Nanobody design against a Thermoprotei DUF357 protein

The target was a DUF357 domain-containing protein from a Thermoprotei archaeon, possibly a single domain of it. The binder was a 120-residue nanobody.

Target sequence: MRPWGTDEERLSRYFNYVEKTIRNIVIKASNDLKAKIEKIIDNARRYYEDAKHYMNLRDYSTSYVCIAYCEGLLDALKLLNLVEVIEE

Starting nanobody: QVQLQESGGGLVQAGGSLRLSCAASGSTVSKYDMDWDRQAPGKQRELVATIFTNGNTFYADSVKGRFTISRDNAKNTVYLQMNSLKPEDTAVYYCNAEKMKGLDESIDYWGQGTQVTVSS

Structure prediction before any mutation:
Amino acid sequence: MRPWGTDEERLSRYFNYVEKTIRNIVIKASNDLKAKIEKIIDNARRYYEDAKHYMNLRDYSTSYVCIAYCEGLLDALKLLNLVEVIEE
Amino acid sequence: QVQLQESGGGLVQAGGSLRLSCAASGSTVSKYDMDWDRQAPGKQRELVATIFTNGNTFYADSVKGRFTISRDNAKNTVYLQMNSLKPEDTAVYYCNAEKMKGLDESIDYWGQGTQVTVSS
């Protein structure tokens, strides 16, 4: 991780990474959990959009909180082996 | 596992143009976020431009409208077209390939750099 980036640079890298993760995420569960997982992913997508909104307002601290929360939701699903992210 | 080799640097008059090339081997450039960074004497290294895996780009404010990053997958090469060059653009330019593994983790590969000198 480079130490010399601006907030805008770092957030842009985070947005690209998270967008790619969401785009390539595949739900592994095929039962009644699938709908709940879809809601969690949908919530993560909303926080991703919020993060972009706050970066555009130059509210970088709020933008970081939103993108970190978004990643946390996605990471939890990966740790539970409920989703996988397909490499393009 | 990825090797990067920059080329195209040199001496140019202010207002002139240069195109830098970053040739990759060992993997394909389309799998990485590809960056151009620069470092002038006595200054910190700074990001100049990025082309992400999805094709979106990012530019530092100091170069917006003058520099264009592009990718040629067939040649496994990334370019930086530098127009309207200023003496302030004088620096060593480095190519970087980054693959993020999480928000706080990545794998990075760096080239050795190519010198750009802009005379007034």

The site comprised the target's helical stretch from E8 to K20, helical residues I67, A68 and E71, and loop residues R2 to G5 and E87. Numbering is sequential along each chain, rather than by an antibody scheme. All structures and binding outcomes were computed, and none was checked by experiment. Each variant was made from, and compared with, the working design, meaning the best so far.

1. F52N with N54R, both in CDR2, was classed as reducing predicted affinity. Binder F52 had rested against target S12, R13 and N16, and binder N54 had hydrogen-bonded to target N16. The variant could not be placed reliably. Lost nonpolar cover or an added positive charge may have been responsible, and neither change was kept.

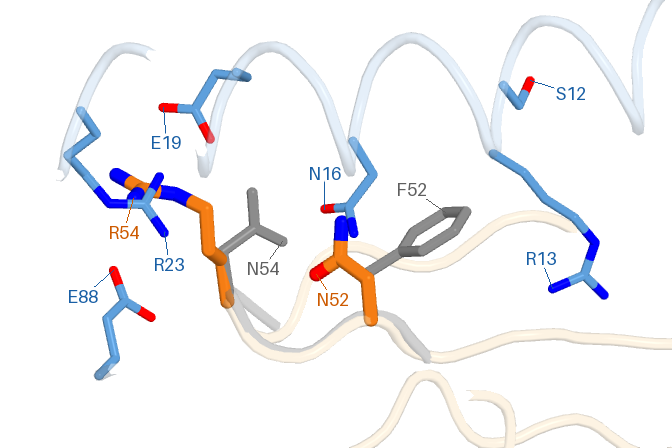
F52N and N54R overlaid on the earlier pose near target S12, R13 and N16, with old side chains gray, new ones orange and target residues blue. Throughout, dashed lines are the polar contacts of just the one model drawn; the description keeps to bonds found in a majority of the models.

2. With D33L in CDR1 and L103Y in CDR3, the binder was predicted to bind far worse. Binder D33 had hydrogen-bonded to target N16, while binder L103 had nestled against target Y14, Y17, I67 and E71. Leucine cannot make that side-chain hydrogen bond, and tyrosine may have crowded the patch, but no dependable pose emerged to show either effect. Both were dropped.

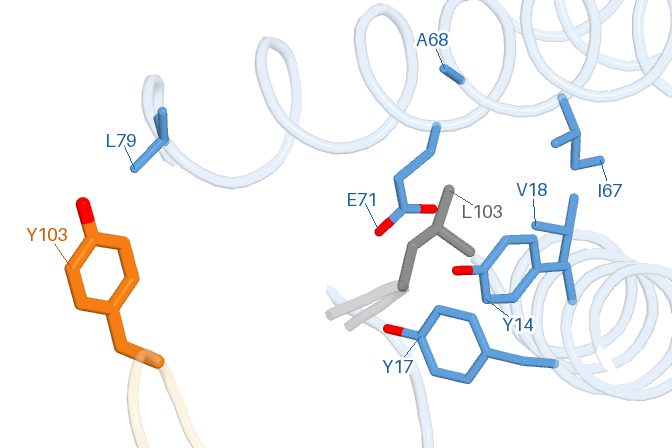
L103Y overlaid on the earlier pose, among target Y14, Y17, I67 and E71.

3. L103P seemed to hurt predicted binding and was discarded. Besides its side-chain packing, the leucine had made a backbone hydrogen bond to target Y14. Proline is shorter, lacks an amide hydrogen and constrains the loop, any of which might explain why the binder's placement became uncertain.

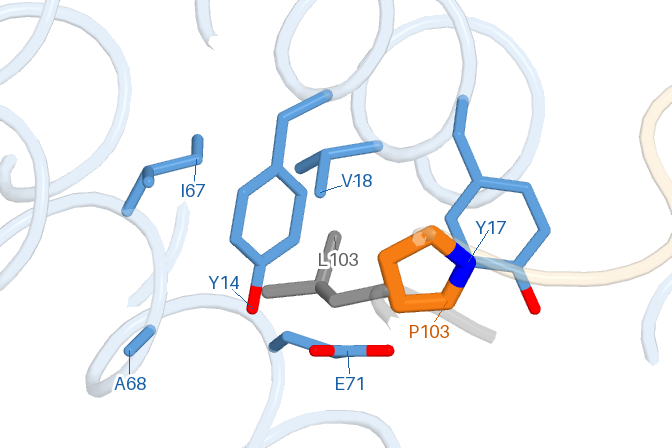
L103P beside target Y14, Y17, I67 and E71.

4. Following F52L, the complex showed greatly improved predicted binding. Leucine stayed against target S12 and R13 but no longer covered N16. Binder T53 gained hydrogen bonds to target N16 and K20, and binder D33 a salt bridge to R13, while binder R45 left target W4. The smaller side chain probably let CDR2 settle closer to the helix. This became the working design.

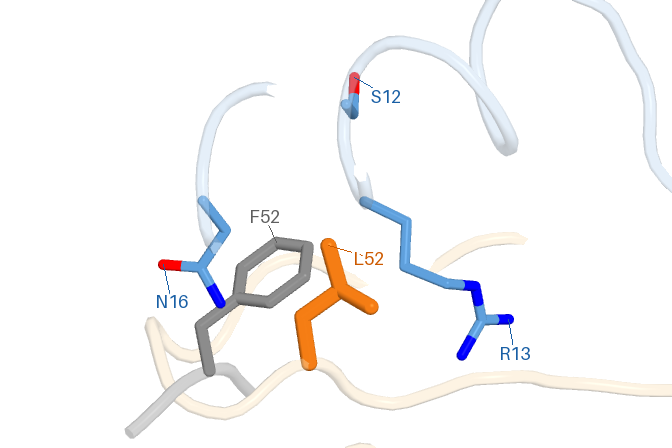
F52L with target S12, R13 and N16.

5. D35S, in CDR1, was classed as neutral for predicted affinity and was not adopted. Salt bridges to target R2 and R13 gave way to a hydrogen bond to R2. The charge appeared dispensable, perhaps because other binder acids also served these arginines.

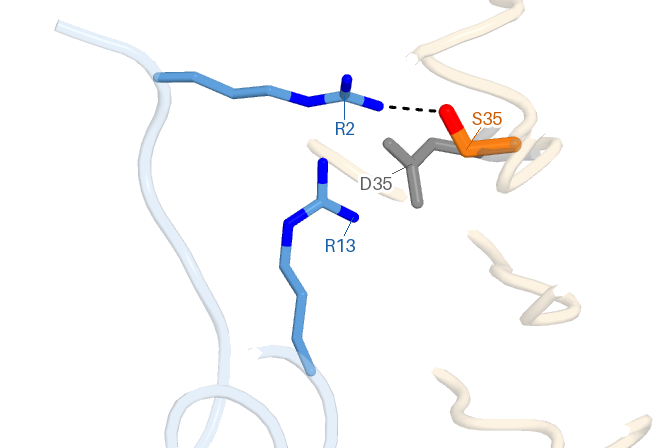
D35S with target R2 and R13.

6. With T50D and T53S in CDR2, the binder ended up binding better in the prediction. Position 50 traded a hydrogen bond to target R13 for a salt bridge, despite lying against the like-charged target E9. Serine 53 preserved the bonds to target N16 and K20. Binder D33 switched from target R13 to N16, and binder D37 and G102 lost their bonds to target R2 and Y17, respectively. The new salt bridge was a plausible source of the gain, but neither change was tested alone. Both entered the working design.

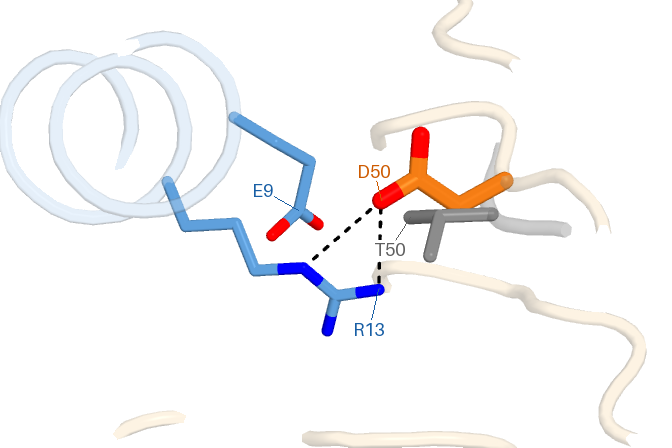
T50D with target E9 and R13.

7. K99E, in CDR3, seemed not to matter for predicted binding and was left out. It replaced a salt bridge to target E87 with a close pairing of like charges, suggesting that this loop contact contributed little.

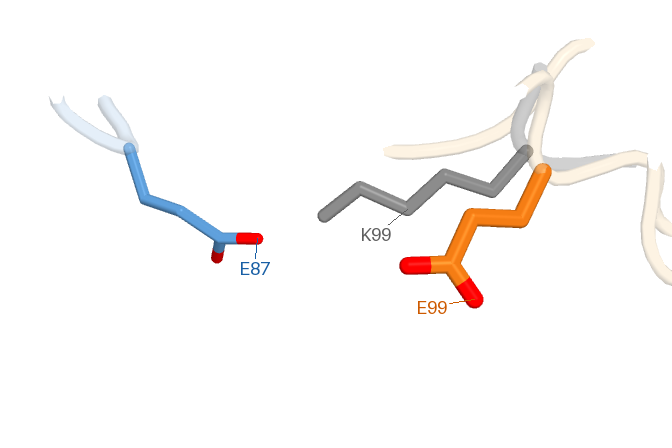
K99E beside target E87.

8. Following N54H in CDR2 and E98Y in CDR3, modelled binding was severely impaired. Histidine kept the hydrogen bond to target N16 but not the packing. Tyrosine lay against target R2 and R13 and hydrogen-bonded to R13, where glutamate had formed a salt bridge. Losing that charge pair may have been the cost, although histidine could have contributed. A new salt bridge from binder D104 to target R10 did not compensate, and both changes were rejected.

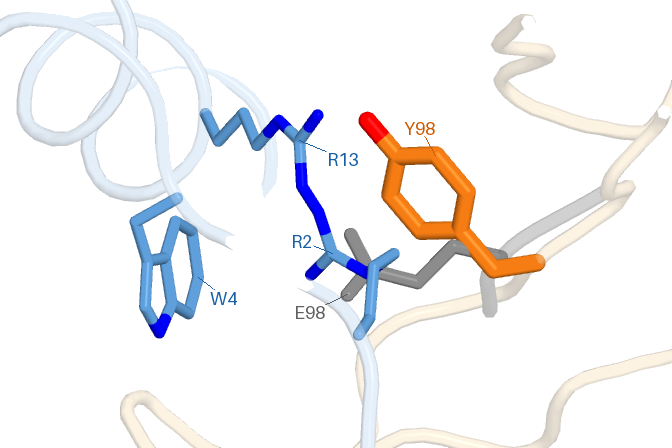
E98Y with target R2, W4 and R13.

9. D33G with F58L, the latter in CDR2, was classed as strongly reducing predicted affinity. Glycine removed the side chain that had bonded to target N16, and leucine replaced a ring lying over target E9 and S12. Without a trustworthy pose, the two effects could not be separated. Neither change was kept.

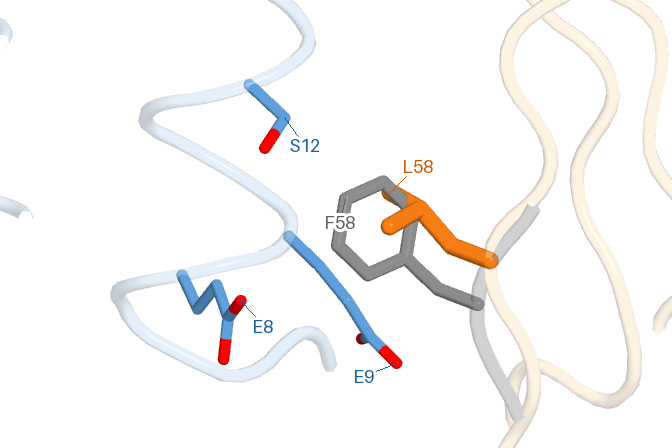
F58L near target E8, E9 and S12.

10. With F58Y and the CDR3 change G102L, the binder was expected to bind much worse, and no convincing complex was found. Tyrosine added a hydroxyl to the ring over target E9 and S12. Glycine had only grazed target Y17 and E71, but leucine may have lacked room there or disfavored the loop's shape. The pair was dropped.

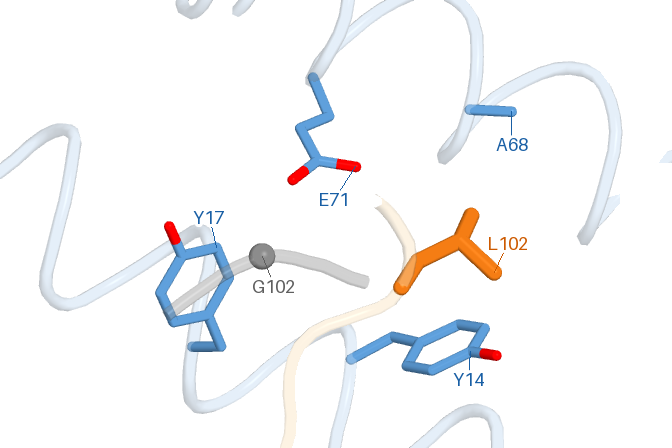
G102L overlaid on the earlier pose, near target Y14, Y17, A68 and E71.

11. M100I, in CDR3, appeared to hurt computed binding and was set aside. Isoleucine still touched target R13, Y14 and Y17, but binder L103 came away from target I67 and E71, and framework contacts with target R2 and W4 shifted. The branched side chain may have fitted less readily than flexible methionine, displacing the loop tip.

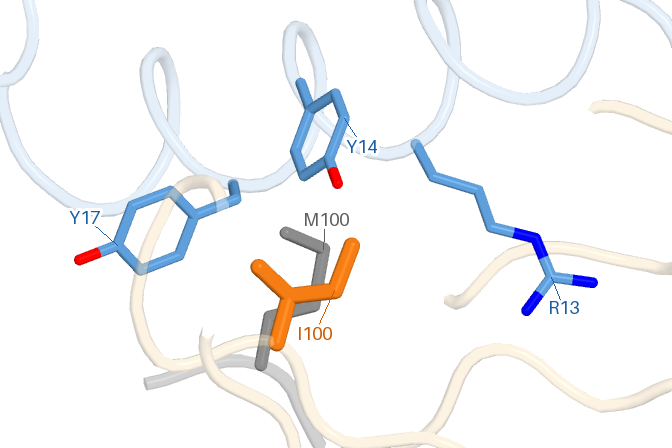
M100I against target R13, Y14 and Y17.

12. Following E105D in CDR3, predicted binding was essentially unchanged, as was the working design. Neither acid made a lasting contact with the target, so shortening the side chain probably disturbed little.

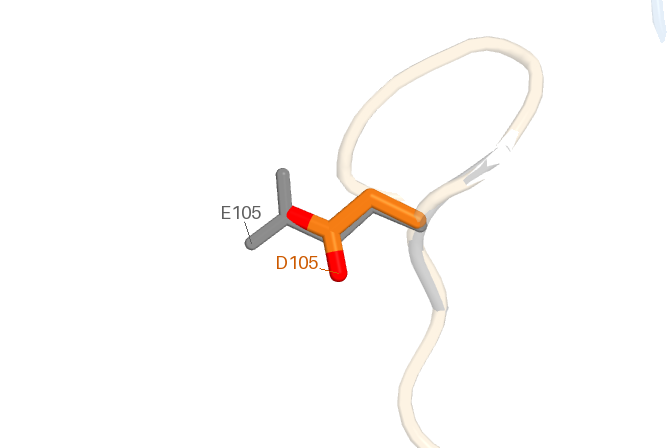
E105D, with no target residue near enough to draw.

13. The reversion L52F was classed as lowering predicted affinity. The ring covered target R13 and N16 instead of S12 and R13. Binder D33 lost its bond to target N16 and paired with K20, and binder D50 moved off target E9. Framework contacts with target R2 and W4 returned, yet leucine again seemed the better fit and was retained.

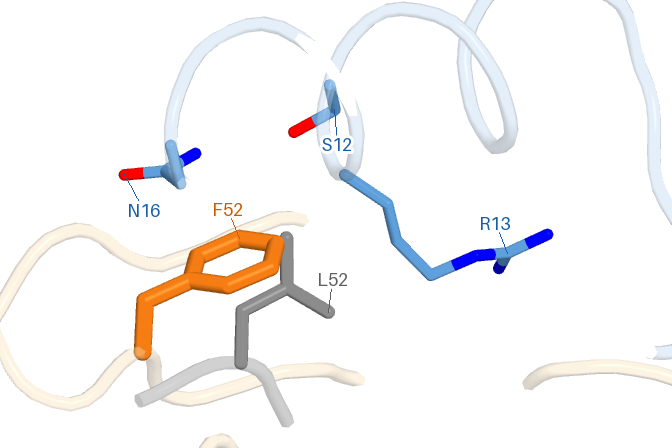
L52F with target S12, R13 and N16.

14. With D33E and M34H in CDR1, the binder ended up far worse in predicted binding. Glutamate kept the bond to target N16, touched R13 and formed a salt bridge to K20. However, binder N54 lost its bond to target N16, and binder L47 and W110 left target E9 and R2, respectively. Position 34 hardly reached the target either way and usually faces the nanobody core, so histidine may have disturbed the fold. Neither change was isolated or kept.

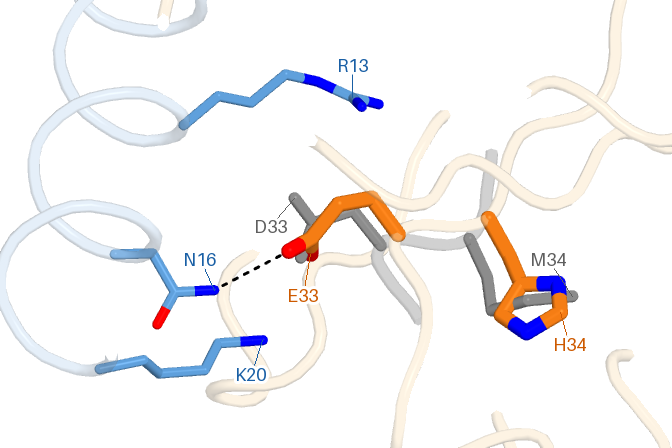
D33E and M34H near target R13, N16 and K20.

15. F58Y alone made no apparent difference to predicted binding and was not adopted. The ring stayed on target E9 and exchanged S12 for T6, while binder L103 lost a backbone bond to target E71. This tolerance pointed to G102L as the likely problem in variant 10.

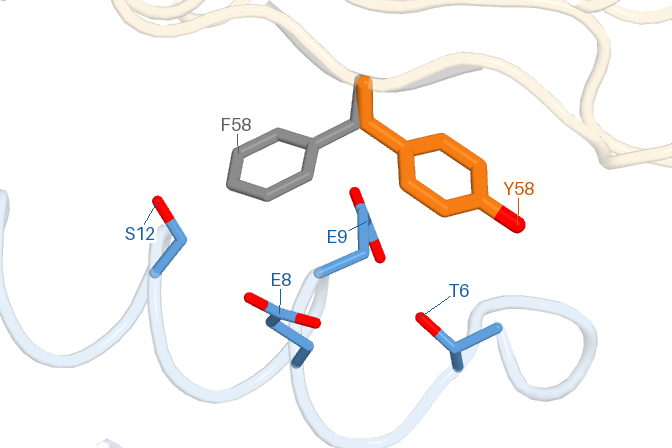
F58Y with target T6, E8, E9 and S12.

16. Following K101L and D108N in CDR3, the complex showed improved predicted binding. Position 101 kept its backbone hydrogen bond to target Y17, position 108 gave up a salt bridge to target R2, and binder F58 gained contact with target E8. These contacts did not clearly explain the gain or assign it to either change. Both were carried forward.

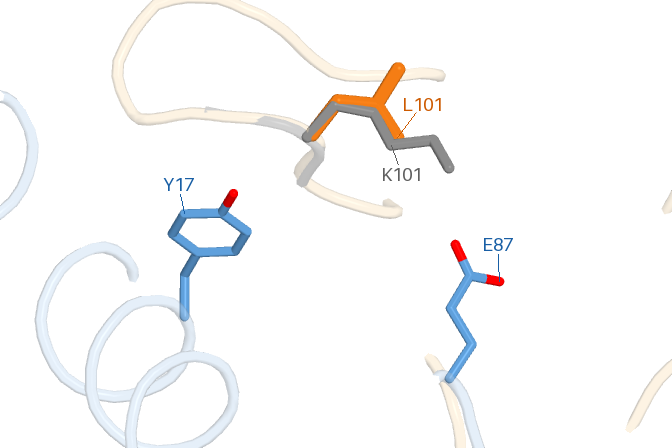
K101L near target Y17 and E87.

The best design overall was variant 16, carrying T50D, F52L, T53S, K101L and D108N. It had a confidently modelled interface and was predicted to bind far better than the start.

Final nanobody: QVQLQESGGGLVQAGGSLRLSCAASGSTVSKYDMDWDRQAPGKQRELVADILSNGNTFYADSVKGRFTISRDNAKNTVYLQMNSLKPEDTAVYYCNAEKMLGLDESINYWGQGTQVTVSS

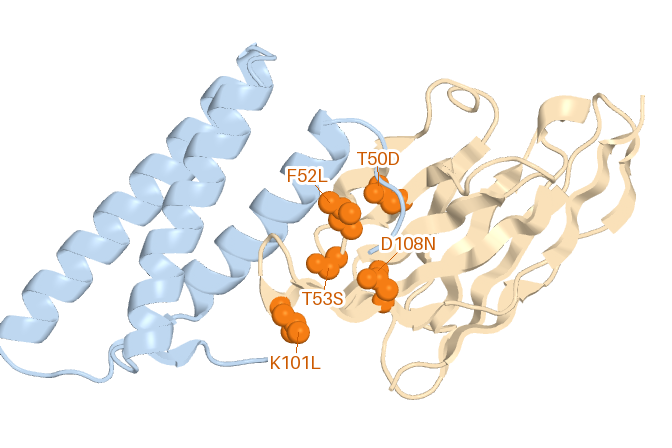
The final complex, with the target pale blue, the binder pale orange and side chains differing from the start as orange spheres.

The predictions favored a binder that surrounded target R13 with acids, at positions 50 and 98 and less critically 35, and covered target S12 and R13 with leucine rather than phenylalanine at 52. Small polar side chains at 33, 53 and 54 suited the target's N16 and K20 region, and either phenylalanine or tyrosine at 58 suited target E9. In CDR3, the favored arrangement placed flexible M100 and aliphatic L103 on the target patch formed by Y14, Y17 and I67, with glycine at 102. Salt bridges from binder positions 99 and 108 appeared expendable.

The predictions argued against isoleucine at 100, proline at 103 and probably bulk at 102. Replacing binder D33, M34, N54 or E98 also looked risky, although those positions were only ever changed alongside another.